Designing a Helical Minibinder Against a Bacterial DUF4440 Domain

The target is a DUF4440 domain-containing protein from bacteria, and its binding site poses a mixed chemical problem. Greasy loop residues sit beside charged ones, and nearby strands and loops offer backbone groups that can hydrogen-bond. A binder has to bury the greasy part, match the charges and satisfy the backbone, all from one small surface. The binder here is a 64-residue minibinder that uses two helices and the loop between them. The structures and the outcomes below are all computed, with a model's score of the interface standing in for any laboratory measurement.

Target sequence: MEAVARTRDVGTEPDHELLEQLNRDYIRSVETSDVRRFDEILADDFLCSKPDGSLIDRQEFLRQTALPSMLSNLEAHDVNIRITGDFAIIHARTSYRLAGGAAGSGRYTDIWARRGGNWLAVAAHVTRC

Starting binder sequence: SREAIRETELQIEQARYVERNYGPPPDADEEGDGEAARNVREQRRDGRRIMSALQRRLAELEAQ

Modelled complex:
């Protein structure tokens, strides 16, 4: 470890590891309908742009998460995490299986902000391919 | 039972949600012999099959 007090302009190892774990939790929570985990990590003002063209708030996102999952093998690939101070942007590509076994894919861009010492998701934009 | 009806109704809502957000776009090309077109046809066929099965089960449960 070369220096512990490096500037936040290049991000810190602890923040990057936290955001990697949060990204994994987000993806797992979509696949497993983990409303409790989303209740912990979504900011009060969270908004999500959905592939169907809708913009949904936190309450609606949690309601949709509670629906029984019909996806399997949901994975994120090519994860790119960019940290600037108390803001971070996560880009990734997704792959998954639909209930009949057919393959699907998409991309997302999520915005995270540190508030009160915690990283919270403030925005998501999801597309399907 | 009433619990079984609620569970099936939730599965129907989820199947619709999945189709709108994770299935092929409405304008995806399903014509031709390529792998992409076959995948679109497969996804749409499976989606219709799943929805039909759920709707039949709901009708059966409501008739009890």
């Amino acid at each position: 470890m070369e220096a512990v007090a490096r500037t936040r302009d290049v991000g810190t190892e602890p923040d990057h590891e936290l955001l990697e774990q949060l990204n994994r939790d987000y993806i797992r929570s979509v696949e497993t309908s983990d409303v409790r985990r989303f209740d912990e990590i979504l900011a009060d003002d969270f908004l999500c742009s959905k592939p169907d063209g809708s913009l949904i708030d936190r309450q609606e996102f949690l309601r949709q998460t509670a629906l029984p999952s019909m996806l399997s093998n949901l994975e994120a690939h090519d994860v790119n995490i960019r940290i600037t101070g108390d803001f971070a942007i996560i880009h990734a590509r997704t792959s998954y299986r639909l209930a009949g076994g057919a393959a699907g894919s998409g991309r997302y861009t999520d915005i995270w902000a540190r508030r009160g010492g915690n990283w919270l998701a403030v925005a998501a934009h999801v597309t399907r391919c | 039972s009433r619990e079984a009806i609620r569970e099936t109704e939730l599965q129907i809502e989820q199947a619709r949600y999945v189709e709108r957000n994770y299935g092929p776009p409405p304008d995806a090309d399903e014509e031709g012999d390529g792998e992409a077109a076959r995948n679109v046809r497969e996804q749409r066929r499976d989606g219709r099959r799943i929805m039909s099965a759920l709707q039949r089960r709901l009708a059966e449960l409501e008739a009890q």

On the target, L67, P68, M70 and L71 form the greasy loop stretch. R63 and Q64 lie on a helix beside it, K50 and D52 supply charge, and A102, A103 and R128 lie on strands. The binder's helix 1 covers the greasy loop and the charged residues, while helix 2 reaches the alanines. Each design below is compared with the reference, meaning the best design so far, which at first is the starting binder.

Design 1. The swaps are Q14M/D46N. In the reference, Q14 on helix 1 packs against the target's L67, P68 and M70, and its side chain hydrogen-bonds to the backbone of P68. D46 on helix 2 packs against the target's G100. Think of Q14M/D46N as a predicted downgrade to binding. The model settles on no clear placement for either new side chain. Methionine cannot replace glutamine's side-chain hydrogen bond, which may be part of the cost, but the two swaps cannot be separated here. The reference stays as it was.

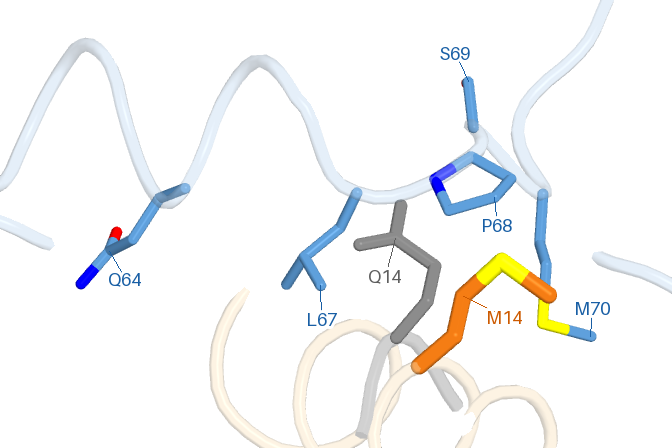
Close-up of Q14M with target residues Q64, L67, P68, S69 and M70; the old side chain is gray, the new one orange and the target's residues blue. These views use one predicted model apiece and draw its polar contacts as dashes; the text goes by what most predictions agree on, which may be fewer bonds.

Design 2. The swap is Y17I, on helix 1. Y17 hydrogen-bonds to the target's K50 and packs against K50, Q64 and L67. Our model suggests that Y17I enhances recognition of the target. I17 keeps only the packing on Q64, while the binder's N21, one turn along, now also packs against K50. On paper more contact is lost than gained, so the listed contacts do not explain the gain. Y17I joins the reference.

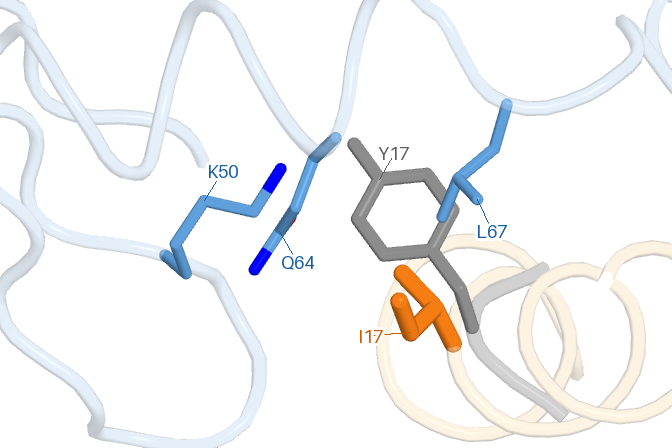
Close-up of Y17I with target residues K50, Q64 and L67.

Design 3. The swap is E42L, on helix 2, where E42 only grazes the target's A102. The affinity of the E42L variant, set against the reference, is predicted to come out about even. L42 finds no lasting contact with the target. The likely reason is that the original side chain contributed little, so there was little to lose. The reference is unchanged.

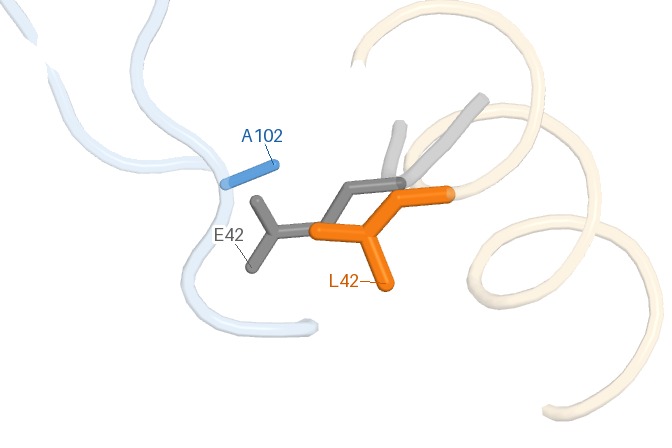
Close-up of E42L with target residue A102.

Design 4. The swap is E42A, at the same helix 2 position, which has only that slight touch on A102. Here E42A keeps predicted binding about steady. A42 makes no lasting contact either. Cutting the side chain down to a methyl group removes both charge and length, and neither seems to matter much at this spot. The reference carries on with E42.

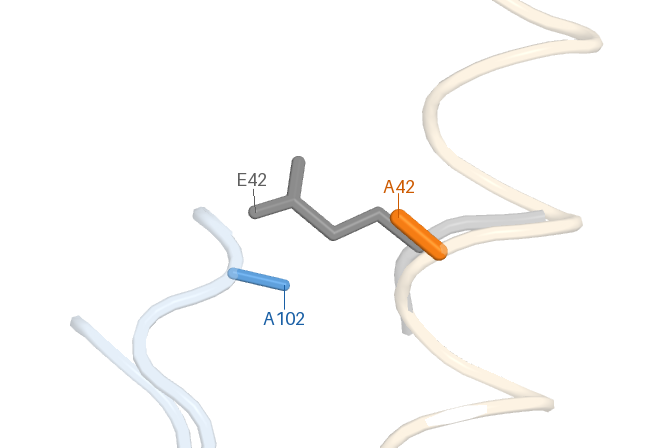
Close-up of E42A with target residue A102.

Design 5. The swap is N21G, on helix 1. N21 packs against the target's K50, P51 and D52, and its side chain hydrogen-bonds both to the backbone of D52 and to D52's own side chain. With N21G, the predicted hold of the binder on the target loosens greatly. Glycine has no side chain, so it cannot make those hydrogen bonds or that packing, and this probably accounts for much of the loss. The reference keeps N21.

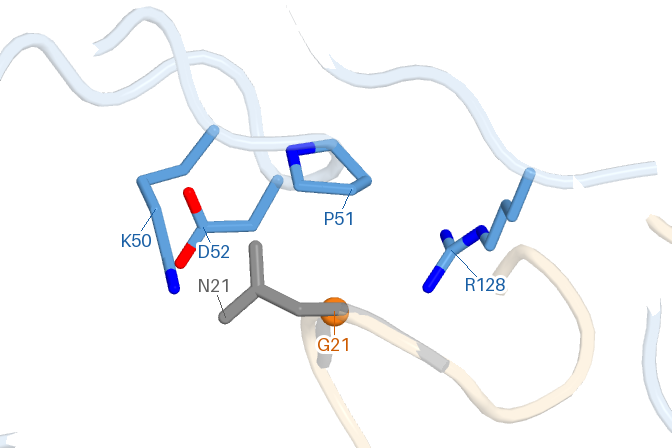
Close-up of N21G with target residues K50, P51, D52 and R128.

Design 6. The swap is P25Y, in the loop between the helices, where P25 packs against the target's R128. Think of P25Y as a roughly neutral edit for predicted binding. Y25 still packs against R128, and its side chain adds a hydrogen bond to that residue's backbone. The extra bond brings no visible gain, and the contacts do not say why. The reference keeps P25.

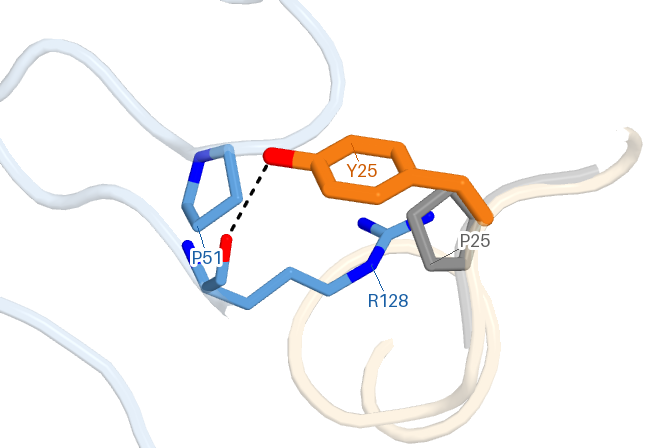
Close-up of P25Y with target residues P51 and R128.

Design 7. The swap is A15M, on helix 1, where the small A15 packs against the target's M70. Our model suggests that A15M does not noticeably affect recognition of the target. M15 rests on the same M70. The longer greasy side chain reaches no new partner, which fits the flat result. The reference keeps A15.

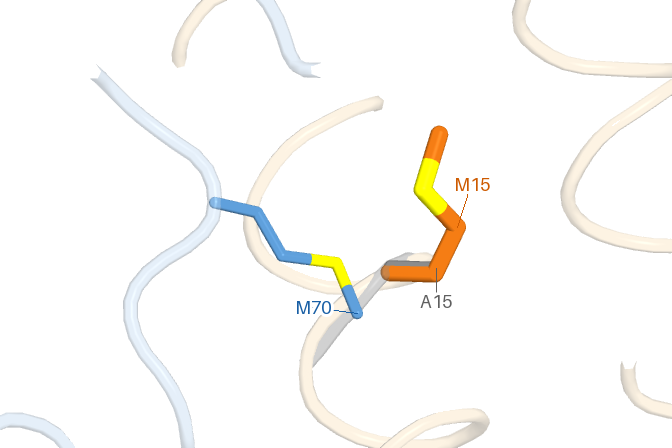
Close-up of A15M with target residue M70.

Design 8. The swap is E42D, which returns to helix 2 and the residue that grazes A102. The affinity of the E42D variant, set against the reference, is predicted to come out about even. D42 keeps the negative charge on a shorter side chain and makes no lasting contact. Greasy, tiny and acidic replacements have now all been tried here, and the prediction hardly moves, as expected of a residue at the edge of the interface. The reference keeps E42.

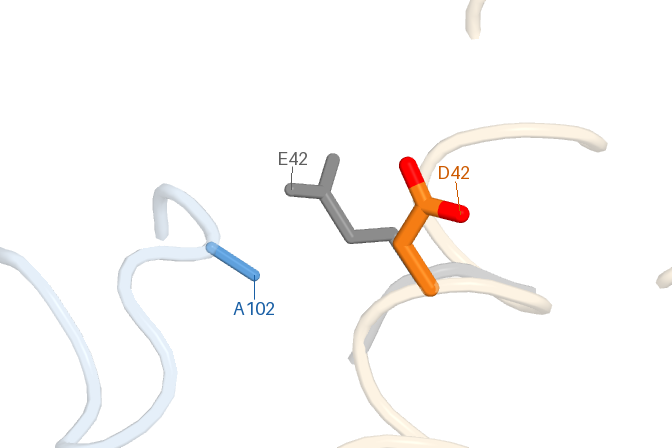
Close-up of E42D with target residue A102.

Design 9. The swap is E13L, on helix 1. E13 forms a salt bridge with the target's R63 and packs against L67. Here E13L lowers predicted binding. L13 no longer packs against L67 and has only a faint touch on R63. Leucine is uncharged, so the salt bridge is gone, and that is the likely reason for the loss. The reference keeps E13.

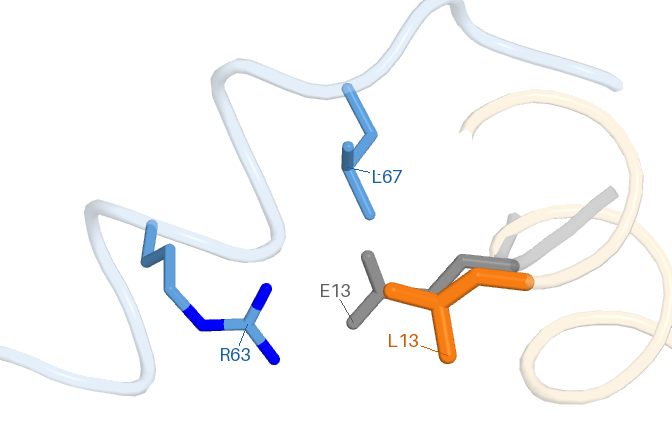
Close-up of E13L with target residues R63 and L67.

Design 10. The swap is R20Y, on helix 1. R20 packs against the target's D52 and forms a salt bridge with it, while its backbone hydrogen-bonds to R128. With R20Y, the predicted hold of the binder on the target loosens. Y20 keeps the backbone bond to R128, and the backbone of the binder's E19 gains one too, but the contacts with D52 disappear. Whether that loss or the bulk of the new ring matters more, the contacts do not settle. The reference keeps R20.

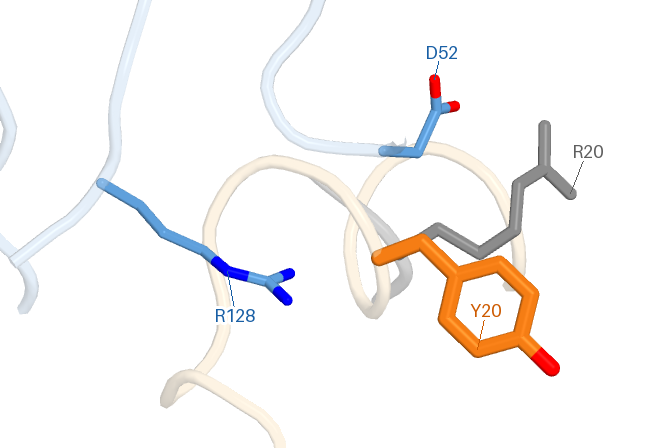
Close-up of R20Y with target residues D52 and R128.

Design 11. The swaps are L10V/N39F. L10 on helix 1 packs against the target's L67, and N39 on helix 2 uses its side chain to hydrogen-bond to the backbone of A103. Think of L10V/N39F as a predicted downgrade to binding. V10 packs against P68 instead, and F39 only brushes A102 and A103. Phenylalanine's side chain cannot hydrogen-bond as asparagine's does, which may contribute, though the pair was tested only together. The reference keeps both original residues.

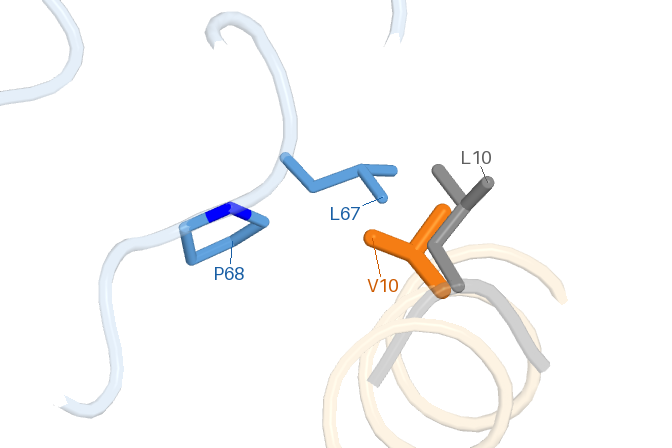
Close-up of L10V with target residues L67 and P68.

Design 12. The swap is Q11E, on helix 1, where Q11 packs against the target's P68. Our model suggests that Q11E does not noticeably affect recognition of the target. E11 has only a light touch on P68. The new charge meets no charged partner among the listed contacts, which may be why it neither helps nor hurts. The reference keeps Q11.

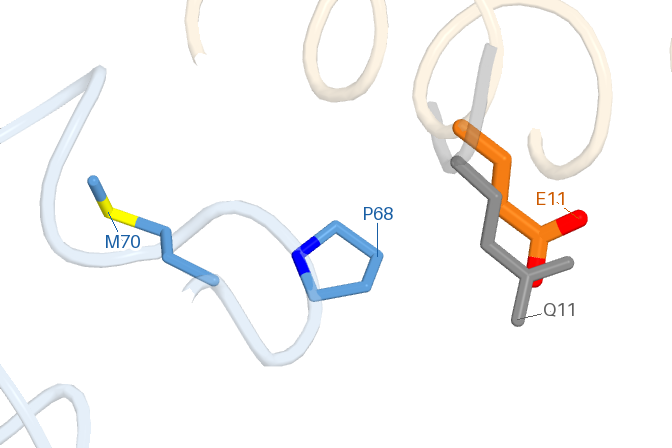
Close-up of Q11E with target residues P68 and M70.

Design 13. The swap is Q14K, on helix 1. Q14 packs against L67, P68 and M70 of the target's loop and hydrogen-bonds to the backbone of P68. The affinity of the Q14K variant, set against the reference, is predicted to come out ahead. K14 keeps all that packing, and its side chain now hydrogen-bonds to the backbones of Q64, L67 and P68. Lysine's long, polar-tipped chain can do both jobs, which probably explains the gain. Q14K joins Y17I in the reference.

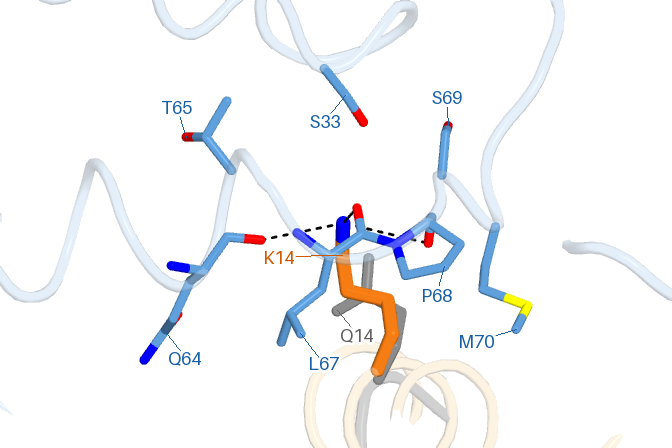
Close-up of Q14K with target residues S33, Q64, T65, L67, P68, S69 and M70.

Design 14. The swap is E13R, on helix 1, at the residue that pairs with the target's R63 and packs against L67. Here E13R lowers predicted binding. R13 still packs against L67, but its positive charge now sits close to that of R63, and the binder's V18 loses its packing on M70. Swapping attraction for repulsion is the likely reason. The reference keeps E13.

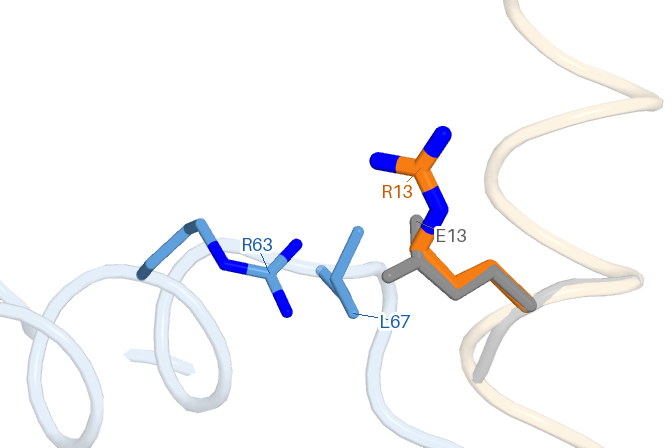
Close-up of E13R with target residues R63 and L67.

Design 15. The swaps are V18I/P24A. V18 on helix 1 packs against the target's M70, and P24 in the loop between the helices just grazes R128. With V18I/P24A, the predicted hold of the binder on the target tightens. I18 packs against L71 rather than M70, and A24 has no lasting contact. Isoleucine's slightly larger greasy surface suits this stretch and may be the source, but the pair was not split. Both swaps join the reference.

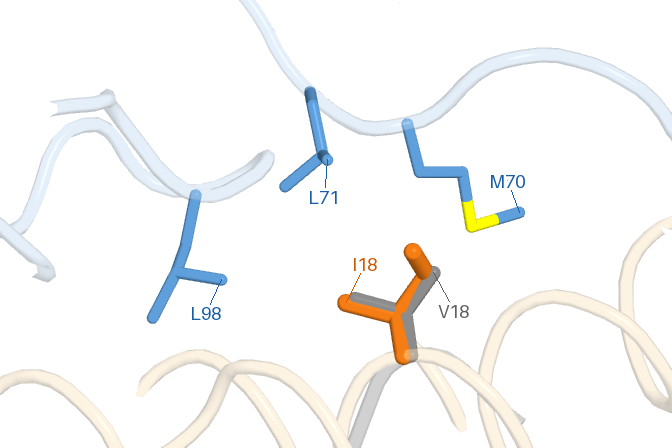
Close-up of V18I with target residues M70, L71 and L98.

Design 16. The swaps are R20E/Y22I, both on helix 1. R20 packs against and pairs with the target's D52, and its backbone bonds to R128. Y22 packs against L71 and Y96, and its backbone bonds to Y96. Think of R20E/Y22I as a steep predicted downgrade to binding. E20 places a negative charge near D52, and I22 holds no lasting contact. The binder's I18 also loses L71, and N21 loses its packing on K50 and one bond to D52. Losses this widespread fit the result, but the pair alone cannot say which swap began them. The reference keeps both residues.

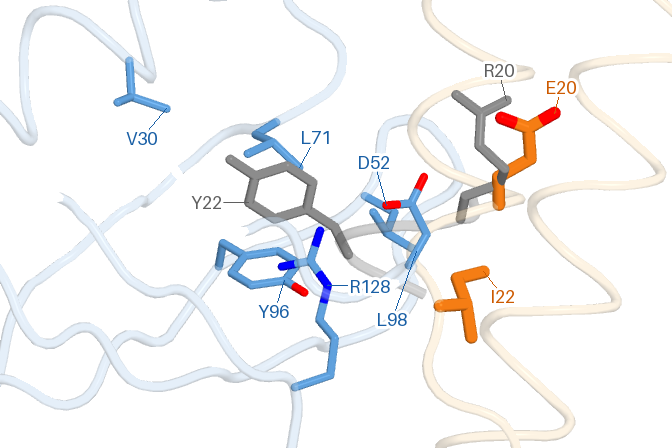
Close-up of R20E/Y22I with target residues V30, D52, L71, Y96, L98 and R128.

Design 17. The swap is R20E alone, at the helix 1 residue that pairs with D52 and bonds to R128 through its backbone. Our model suggests that R20E does not noticeably affect recognition of the target. E20 sits close to the like charge of D52 but keeps the backbone bond to R128, and K14 shows a bond to the backbone of P68. Like charges would be expected to cost something, and the contacts do not fully explain why the prediction stays level. Set beside the previous design, this points to Y22I, alone or in combination, as the source of the steep loss. The reference keeps R20.

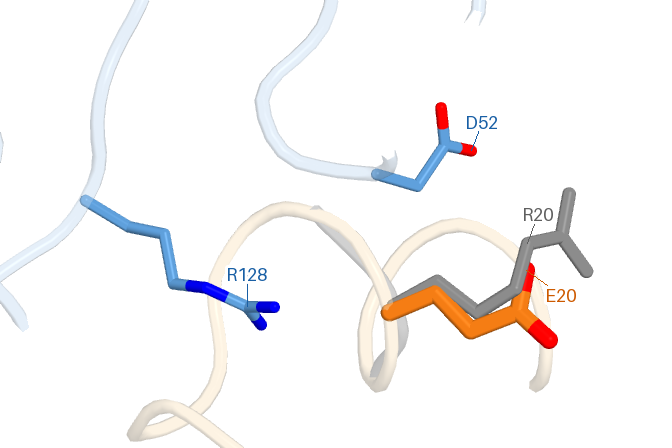
Close-up of R20E with target residues D52 and R128.

The best design overall is therefore the starting binder with Q14K, Y17I, V18I and P24A. It is predicted to bind far better than the start, though whether it truly binds is unknown.

Final binder sequence: SREAIRETELQIEKARIIERNYGAPPDADEEGDGEAARNVREQRRDGRRIMSALQRRLAELEAQ

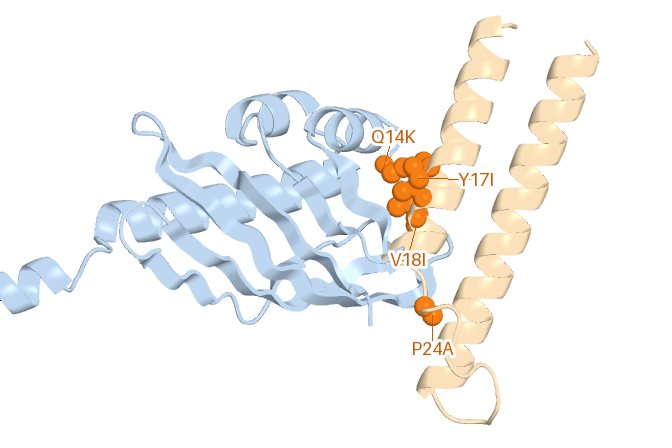
The whole final complex, with the target in pale blue, the binder in pale orange and the side chains that differ from the start as orange spheres.

What does this target want from a binder? The predictions favor a helix 1 that carries most of the interface. Position 13 calls for an acid facing R63, since both a greasy and a positively charged replacement score worse. Position 14 favors a long side chain that can pack on the greasy loop and hydrogen-bond to its backbone, as lysine does. Position 21 needs asparagine's side chain or something that can do its work around D52, and glycine is the swap to avoid there. Position 17 does better with isoleucine than with tyrosine, for reasons the contacts leave open. Position 22 appears to want its tyrosine against L71 and Y96, though isoleucine was tried there only alongside R20E.

Other lessons are looser. Isoleucine at 18 looks favorable, but it arrived together with P24A. L10 and N39 look worth keeping, but they were changed only as a pair. At position 20, tyrosine is disfavored while glutamate is tolerated, so the salt bridge with D52 seems less essential than it looks. Positions 11, 15, 25 and 42 accepted every swap tried with little predicted change, which leaves them free to serve other needs, such as solubility or folding. The general habit to take away is to protect the side chains that pair with charge or backbone, and to judge a new contact by its predicted effect, not by its mere presence.